# Refining a nanobody against S-adenosylmethionine decarboxylase proenzyme, one swap at a time

The target is the S-adenosylmethionine decarboxylase proenzyme from Pseudomonadota, an enzyme of polyamine synthesis; the sequence here may be one domain of it. The site combines a helical stretch from Gln92 to His100, a loop with Lys103 and Pro104, and a strand from Ala105 to Ile111. Asp90 sits in a loop at one edge.

The binder is a nanobody, numbered sequentially along its chain. Its first and second binding loops (CDR1 and CDR2) face mainly the helices, while the third (CDR3) runs along the strand. Every structure and every effect described here is computed; nothing has been measured in a laboratory.

Target sequence: MMQGAYSPGTHVILDFWDAVGLADFSFIASAMRDAARACSATVLDIRLHQFGGEGGVTGVALLAESHISIHTWPEMGYAALDVFMCGACDAQKAIEPLTHAFKPARHNITILTRGDV

Starting nanobody sequence: QVQLQESGGGLVMTGGSLRLSCAVSGRTFILAAYAWFRQAPGKEREFVSGMETLDDSTYSADSVKDRFTISRDKTKNTVYLQMNSLKPEDTAVYYCAAQGYTGSYYRGDFSNMDYWGQGTQVTVSS

Backbone model:
């Protein structure tokens, strides 16, 4: 294929350490929405669940182009995120806004091509 | 993915000033940090000054602290090194470098740069 062909998907795996805002439900939802917008992705729904009043948050942003997921451990300052995008979206464009929002002191980020033959 | 090109090097008198520029092109949004390094003949390349793209926090080697300032212009995708009160020991090839987000990253740690420019010569004469 010469034109219009993209790999089936790009999957960005993010580990954030000593991060902030990990128990703030509305902040996390806003960060996920901003990350999707940076990728020019269409948000269909955002579903988050918080464990206890100030506990960790788990959830997903459902996108027309795939998803963003998160799980936080505020007591450890750790967040696990993934951004999966297909089509014309560039999942790597989510990295900067997520990193800026959560301000980790260190991170590990892995980028995988999905669905390639 | 990313190219770096330095300019602004040259000959300058002791006590003078010089401003280096680093034009950054390509997928600049994948970059977590910028830094300047230098290498004098016969010596190892050494860290000069660095900055993080997250909040523009800056760091400098003790030998250039208070004399050199790293900065950037986001709209021009250009990183600068302002060098003041230059000394003969500042004579070196100066390299612009950048680190991507991929892999392990520690704030304030400029030991793992992914992208390098070709360098620009700075010569400080008496």
């Amino acid at each position: 294929m010469m034109q219009g062909a993209y790999s089936p998907g790009t999957h960005v795996i993010l580990d954030f350490w000593d991060a902030v805002g990990l128990a703030d439900f509305s902040f996390i939802a806003s960060a996920m929405r901003d990350a999707a917008r940076a990728c020019s992705a269409t948000v269909l729904d955002i579903r988050l669940h918080q464990f206890g009043g100030e506990g960790g948050v788990t959830g997903v942003a459902l996108l027309a182009e795939s998803h963003i997921s998160i799980h936080t451990w505020p007591e450890m300052g750790y967040a696990a995120l993934d951004v999966f995008m297909c089509g014309a979206c560039d999942a790597q464009k989510a990295i900067e806004p997520l990193t800026h929002a959560f301000k980790p002191a260190r991170h590990n980020i892995t980028i995988l091509t999905r669905g390639d033959v | 993915q990313v190219q770096l090109q330095e300019s602004g090097g040259g000959l300058v008198m002791t006590g003078g000033s010089l401003r280096l520029s680093c034009a950054v092109s390509g997928r600049t949004f994948i970059l977590a940090a910028y830094a300047w390094f230098r290498q004098a003949p016969g010596k190892e390349r050494e860290f000069v000054s660095g900055m993080e793209t997250l909040d523009d926090s800056t760091y400098s080697a003790d030998s250039v602290k208070d004399r050199f300032t790293i900065s950037r212009d986001k709209t021009k995708n250009t990183v600068y090194l302002q060098m003041n009160s230059l000394k003969p020991e500042d004579t070196a090839v100066y390299y612009c470098a950048a680190q991507g987000y991929t892999g392990s990253y520690y704030r304030g740690d400029f030991s793992n740069m992914d992208y390098w420019g070709q360098g620009t010569q700075v010569t400080v004469s008496s």

Each design changes one or two residues of the parent, the best design so far. A swap is kept only if the design carrying it becomes the new parent.

## Arg27Ala

Arg27, in CDR1, forms a salt bridge with the target's Asp90. The swap to alanine removes both the charge and most of the side chain's length.

The design is predicted to bind more weakly, so the parent keeps Arg27. Ala27 has no steady contact with the target. The likely reason is the lost attraction between opposite charges.

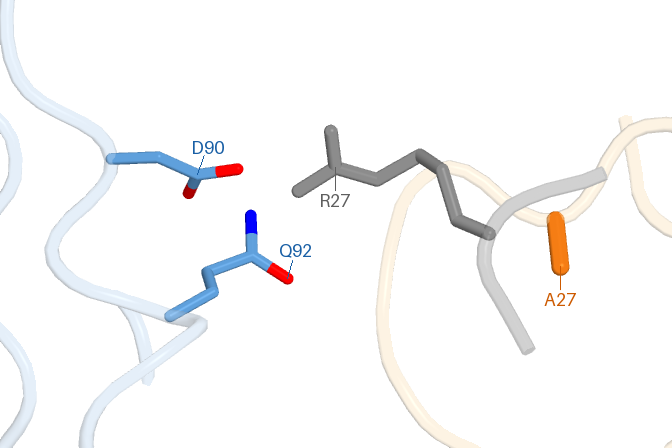
Arg27Ala in CDR1, with the old side chain in gray, the new one in orange, and the target's Asp90 and Gln92 in blue. Dashes in these pictures mark polar contacts in a single prediction; the description keeps to bonds found in a majority of the models.

## Phe29Asp/Ser104Asn

Phe29, in CDR1, packs against the target's Gln92 and Lys93. Ser104, in CDR3, hydrogen-bonds to the target's Asn108 through both its side chain and its backbone. One swap trades an aromatic ring for a negative charge; the other lengthens a polar side chain.

This design is predicted to bind more tightly and becomes the parent. Asp29 makes only slight contact with the target's Lys93 and Glu96, one of opposite charge and one of like charge. Asn104 keeps a hydrogen bond to Asn108 and now packs against it, though the backbone bond is gone. The larger amide may suit this polar neighbor, but the two swaps are not separated, so neither can claim the gain.

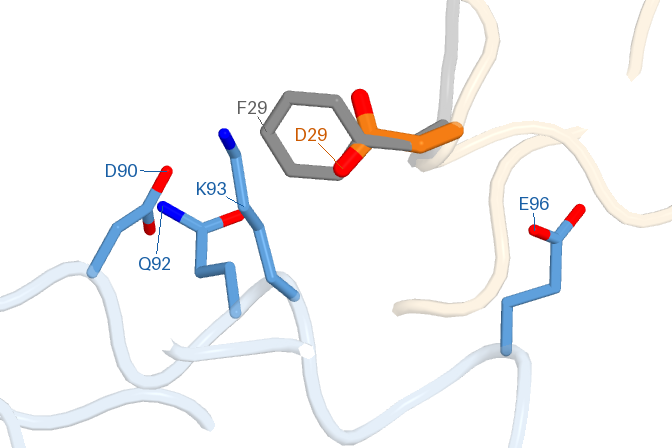
Phe29Asp in CDR1, near the target's Asp90, Gln92, Lys93 and Glu96.

## Gly103Val/Tyr106Trp

Gly103, in CDR3, pairs backbone to backbone with the target's Ile109. Nearby, Tyr106 packs on the target's Arg106. Both swaps add bulk, one of them at a residue with no side chain at all.

The design is predicted to bind far more weakly, and the parent stands. The model no longer places the loop reliably, so no new contacts can be described. Valine's added bulk may disturb the close backbone pairing, but tryptophan arrives alongside it and could share the blame.

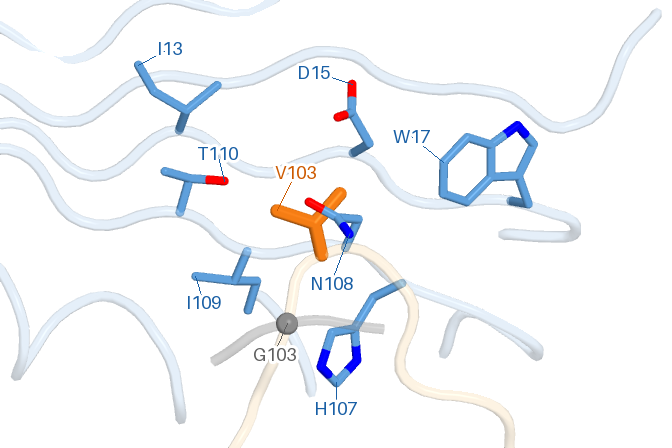
Gly103Val, laid onto the earlier design's pose, near the target's His107, Asn108 and Ile109.

## Arg27Tyr/Gly103Tyr

Here the Arg27 that bridges to Asp90 becomes tyrosine, and so does the Gly103 that pairs with Ile109. The first swap replaces a charge with a neutral aromatic ring; the second puts a large side chain on the glycine.

Predicted binding again falls sharply, and neither swap is carried forward. The modelled interface is too uncertain to interpret residue by residue. Tyrosine cannot replace arginine's positive charge, and bulk at position 103 again coincides with a large loss, but the pair leaves their shares unresolved.

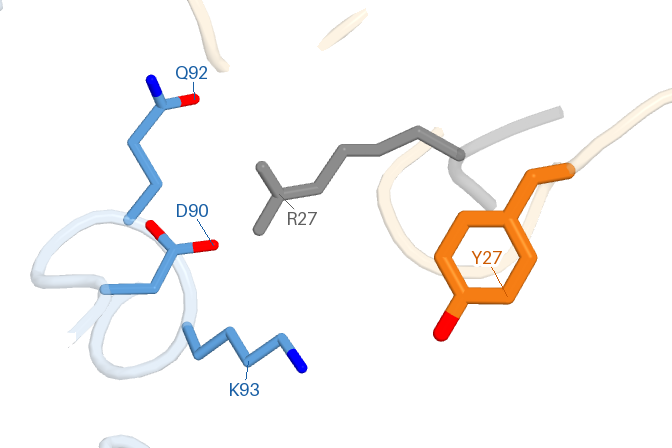
Arg27Tyr in CDR1, near the target's Asp90, Gln92 and Lys93.

## Tyr105Phe/Tyr106Arg

Two neighboring CDR3 tyrosines change. Tyr105 packs on the target's His107 and pairs with it backbone to backbone; Tyr106 packs on the target's Arg106. The first loses only its hydroxyl, while the second becomes a positively charged side chain.

The design is predicted to bind more tightly, and both swaps enter the parent. Phe105 keeps both contacts with His107, which suggests that the hydroxyl is not needed there. The binder's Arg106 lies close to the target's Arg106, a pairing of like charges that would not be expected to help. The contacts therefore do not explain the gain.

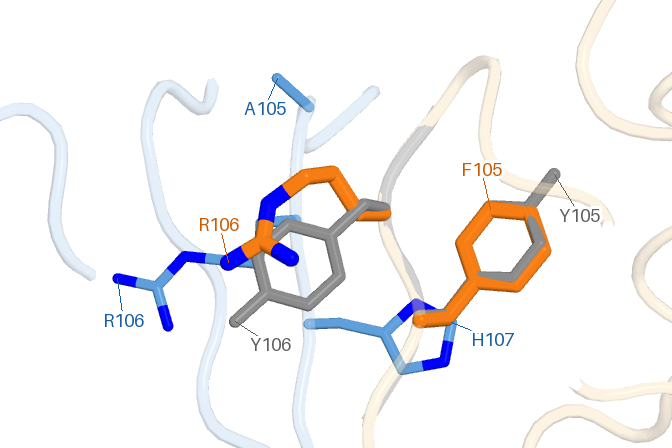
Tyr105Phe and Tyr106Arg in CDR3, near the target's Ala105, Arg106 and His107.

## Tyr101Ile

Tyr101 is the broadest contact in CDR3. It packs on the target's Ile95, Glu96, Thr99, His107 and Ile109, hydrogen-bonds to His100, and makes a backbone hydrogen bond to His107. Isoleucine is greasy too, but smaller and without a ring or hydroxyl.

This swap is predicted to weaken binding, and Tyr101 stays. Ile101 keeps the backbone bond but packs only on Ile95 and His107. Thr102 picks up contacts with Ile109 and Ile111, while Leu54 loses its contact with Lys103. Isoleucine is probably too small to cover the same surface.

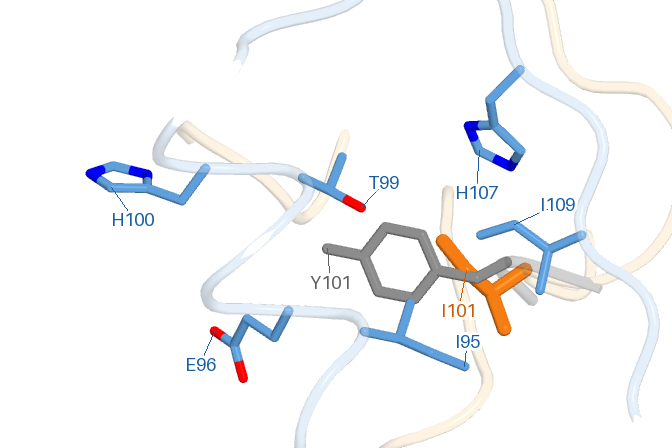
Tyr101Ile in CDR3, near the target's Ile95, Glu96, Thr99, His100, His107 and Ile109.

## Tyr101Phe

The same tyrosine now becomes phenylalanine, which keeps the ring and removes only the hydroxyl.

The design is predicted to bind more weakly than the parent, so this swap is also dropped. Phe101 still packs on Ile95 and Thr99 and keeps the backbone bond to His107, but the hydrogen bond to His100 is lost, along with packing on Glu96, His107 and Ile109. Thr102 gains contact with Ile111, and Leu54 again loses Lys103. A ring alone seems insufficient; the hydroxyl's polar contact likely matters.

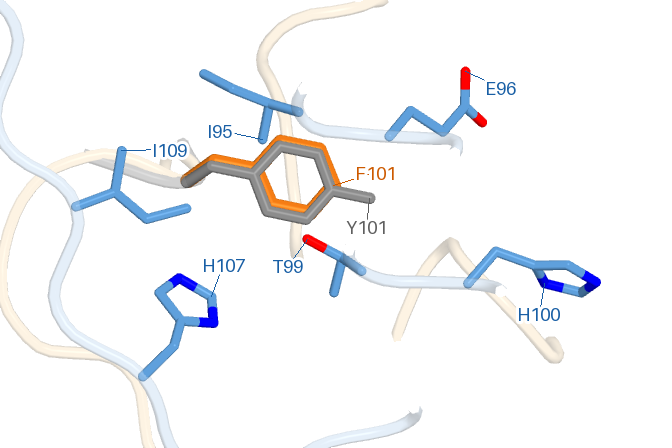
Tyr101Phe in CDR3, near the target's Ile95, Glu96, Thr99, His100, His107 and Ile109.

## Thr102Ala/Arg106Ser

Thr102 grazes the target's Ile109 and Ile111, and the binder's Arg106 sits near the target's Arg106. Both swaps shorten the side chain, and the second removes a charge.

Predicted binding is essentially unchanged, so the parent is retained. Ala102 touches the same two isoleucines just as lightly, and Ser106 lies loosely against Ala105 and Arg106. Relief from the like charges may be offset by lost reach, though the pair cannot show this.

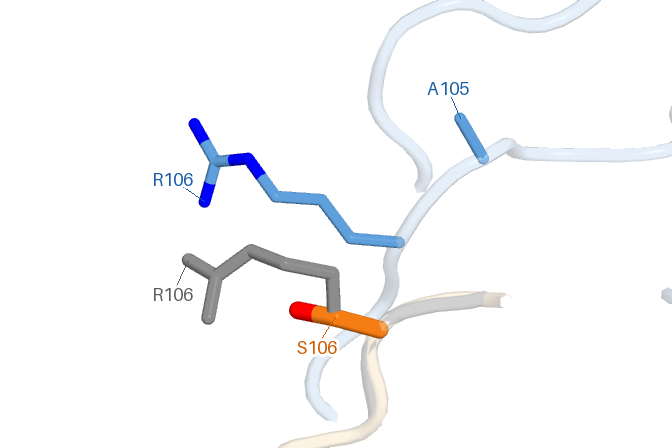
Arg106Ser in CDR3, near the target's Ala105 and Arg106.

## Leu54Val/Arg106Pro

Leu54, in CDR2, packs on the target's Thr99, His100 and Lys103. It becomes the slightly smaller valine, while the binder's Arg106 becomes the rigid, uncharged proline.

The design is predicted to bind more weakly and is set aside. Val54 keeps only His100, and Pro106 packs on the target's Arg106. Asn104 trades its hydrogen bond to Asn108 for one to Arg106. Proline's rigidity may disturb the loop, but the reduced packing at position 54 is an equally open explanation.

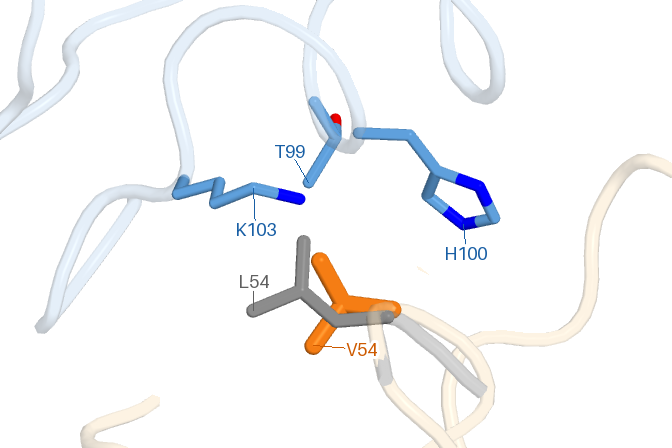
Leu54Val in CDR2, near the target's Thr99, His100 and Lys103.

## Ile30Leu

Ile30, in CDR1, only grazes the target's Gln92. Leucine has the same number of atoms in a different branching pattern.

This single swap is predicted to bind more tightly, and Leu30 joins the parent. It now packs properly on Gln92. Leucine's shape probably lets it reach this neighbor better.

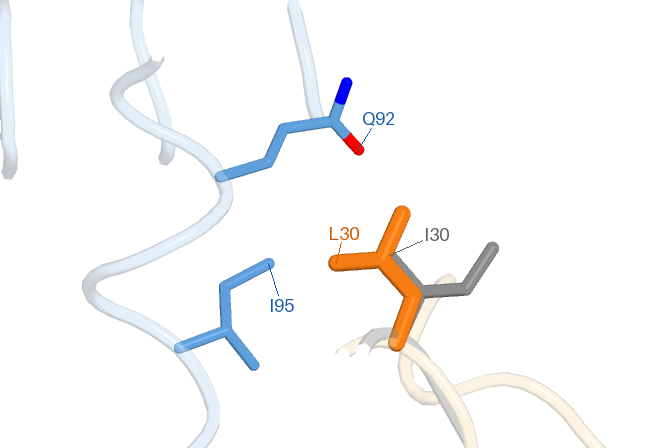
Ile30Leu in CDR1, near the target's Gln92 and Ile95.

## Leu54Val/Thr102Leu

Valine is tried again at position 54, where leucine packs on Thr99, His100 and Lys103. This time its partner is Thr102Leu, which replaces a small, partly polar side chain grazing Ile109 and Ile111 with a larger greasy one.

The design is predicted to bind more tightly and becomes the parent. Val54 holds His100 and Lys103, Leu102 packs firmly on both isoleucines, and Thr53 gains a backbone hydrogen bond to His100. Greasy against greasy is a sensible match at position 102, but the gain belongs to the pair.

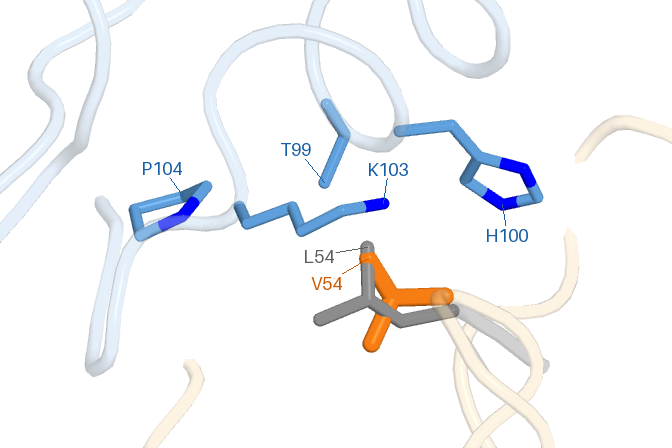
Leu54Val in CDR2, near the target's Thr99, His100, Lys103 and Pro104.

## Arg106Thr

The binder's Arg106 packs on the target's Arg106 despite their like charges. Threonine is shorter and neutral.

Predicted binding is about the same, and the parent keeps its arginine. Thr106 only skims Ala105 and Arg106. Losing the packing and losing the repulsion may roughly cancel.

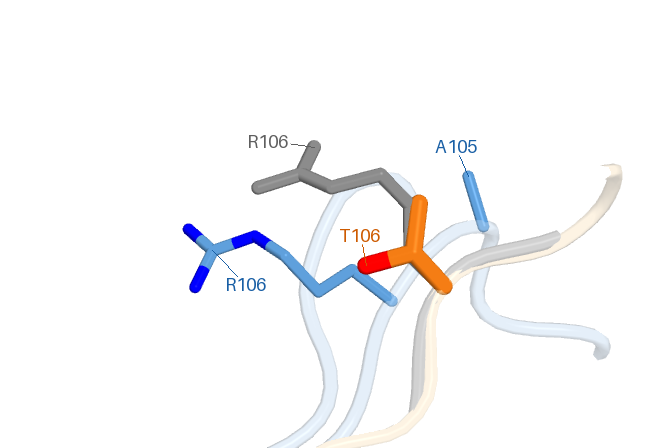
Arg106Thr in CDR3, near the target's Ala105 and Arg106.

## Arg27Leu/Asp29His

Arg27, still bridged to Asp90, becomes the uncharged leucine. Asp29, lightly touching Lys93 and Glu96, becomes histidine.

The design is predicted to bind more weakly, so both parent residues stay. Leu27 finds no steady contact, His29 touches the same residues as before, and Leu30 loses its packing on Gln92. The missing salt bridge is the likeliest cause, though the swaps are not separated.

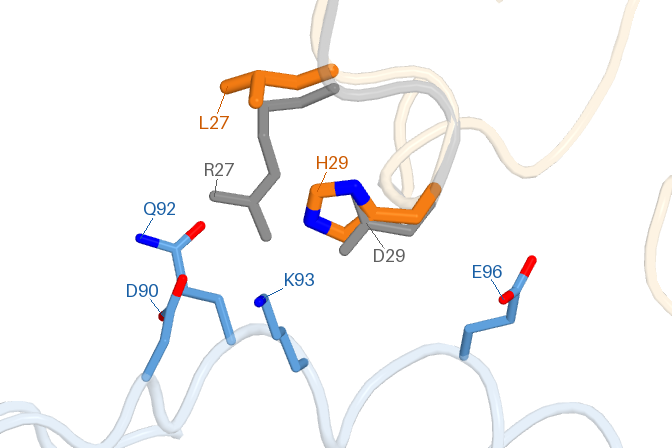
Arg27Leu and Asp29His in CDR1, near the target's Asp90, Gln92, Lys93 and Glu96.

## Arg27His/Asp29Gly

The same two positions change again: Arg27 to histidine, which is shorter and usually carries little charge, and Asp29 to glycine, which has no side chain.

Predicted binding is weaker once more, and the parent is unchanged. His27 makes no steady contact, and Gly29 merely brushes Glu96. Leu30 loses Gln92, and Tyr101 loses its packing on His107. Histidine appears to be a poor stand-in for arginine opposite Asp90, but glycine may contribute.

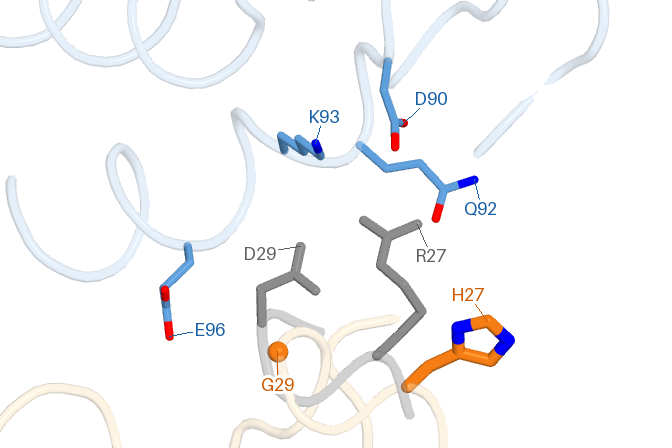
Arg27His and Asp29Gly in CDR1, near the target's Asp90, Gln92, Lys93 and Glu96.

## Val54Ala

Val54 packs on His100 and Lys103. Alanine trims it further.

The design is predicted to bind more weakly, and Val54 remains. Ala54 still reaches His100 but loses Lys103, probably because it is too small.

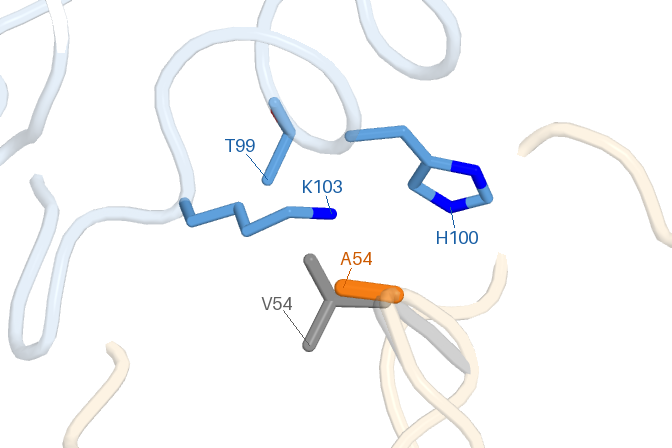
Val54Ala in CDR2, near the target's Thr99, His100 and Lys103.

## The final design

The best design overall is the one that introduced Leu54Val/Thr102Leu. It also carries Phe29Asp, Ser104Asn, Tyr105Phe, Tyr106Arg and Ile30Leu, and is predicted to bind far more tightly than the starting nanobody.

Final nanobody sequence: QVQLQESGGGLVMTGGSLRLSCAVSGRTDLLAAYAWFRQAPGKEREFVSGMETVDDSTYSADSVKDRFTISRDKTKNTVYLQMNSLKPEDTAVYYCAAQGYLGNFRRGDFSNMDYWGQGTQVTVSS

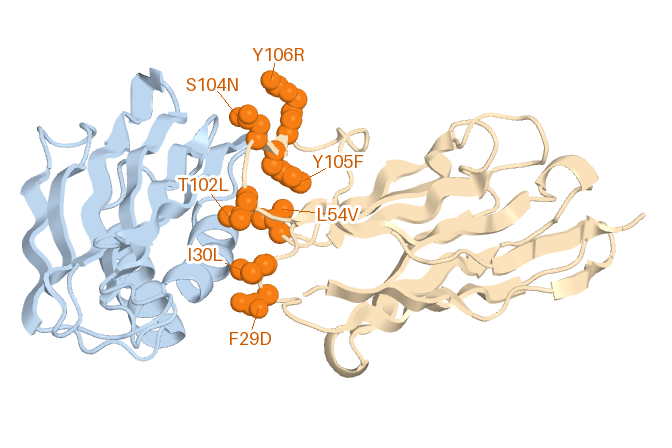
The whole final complex, with the target in pale blue, the nanobody in pale orange, and the side chains that differ from the start as orange spheres.

## What this target wants from a binder

The predictions favor a positive charge opposite Asp90. Arg27 supplies it, and all four replacements weaken predicted binding, although only alanine was tested alone. Beside it, leucine at position 30 suits Gln92. Position 29 is less settled, since aspartate arrived with another swap and its replacements came with the loss of Arg27.

At the center, position 101 calls for a full tyrosine: both its ring and its hydroxyl appear useful against the helix and strand. Position 102 faces Ile109 and Ile111, where a larger greasy side chain looks promising, though leucine was tested only alongside Val54. Position 54 needs a medium-sized greasy side chain over His100 and Lys103; alanine is too small.

Along the strand, the predictions favor keeping Gly103, as both bulkier versions coincided with large losses, always in company with another swap. Asn104 and Phe105 fit well beside Asn108 and His107, but neither was isolated. Position 106 is tolerant: arginine, serine and threonine fare about equally, while proline and tryptophan appeared only in weaker pairs. Arg107, never varied, pairs with Ala105 through its backbone. In short, keep the charge at the edge, the tyrosine at the center and the slim glycine on the strand, and avoid bulk or rigidity where the loop runs beside the target's backbone.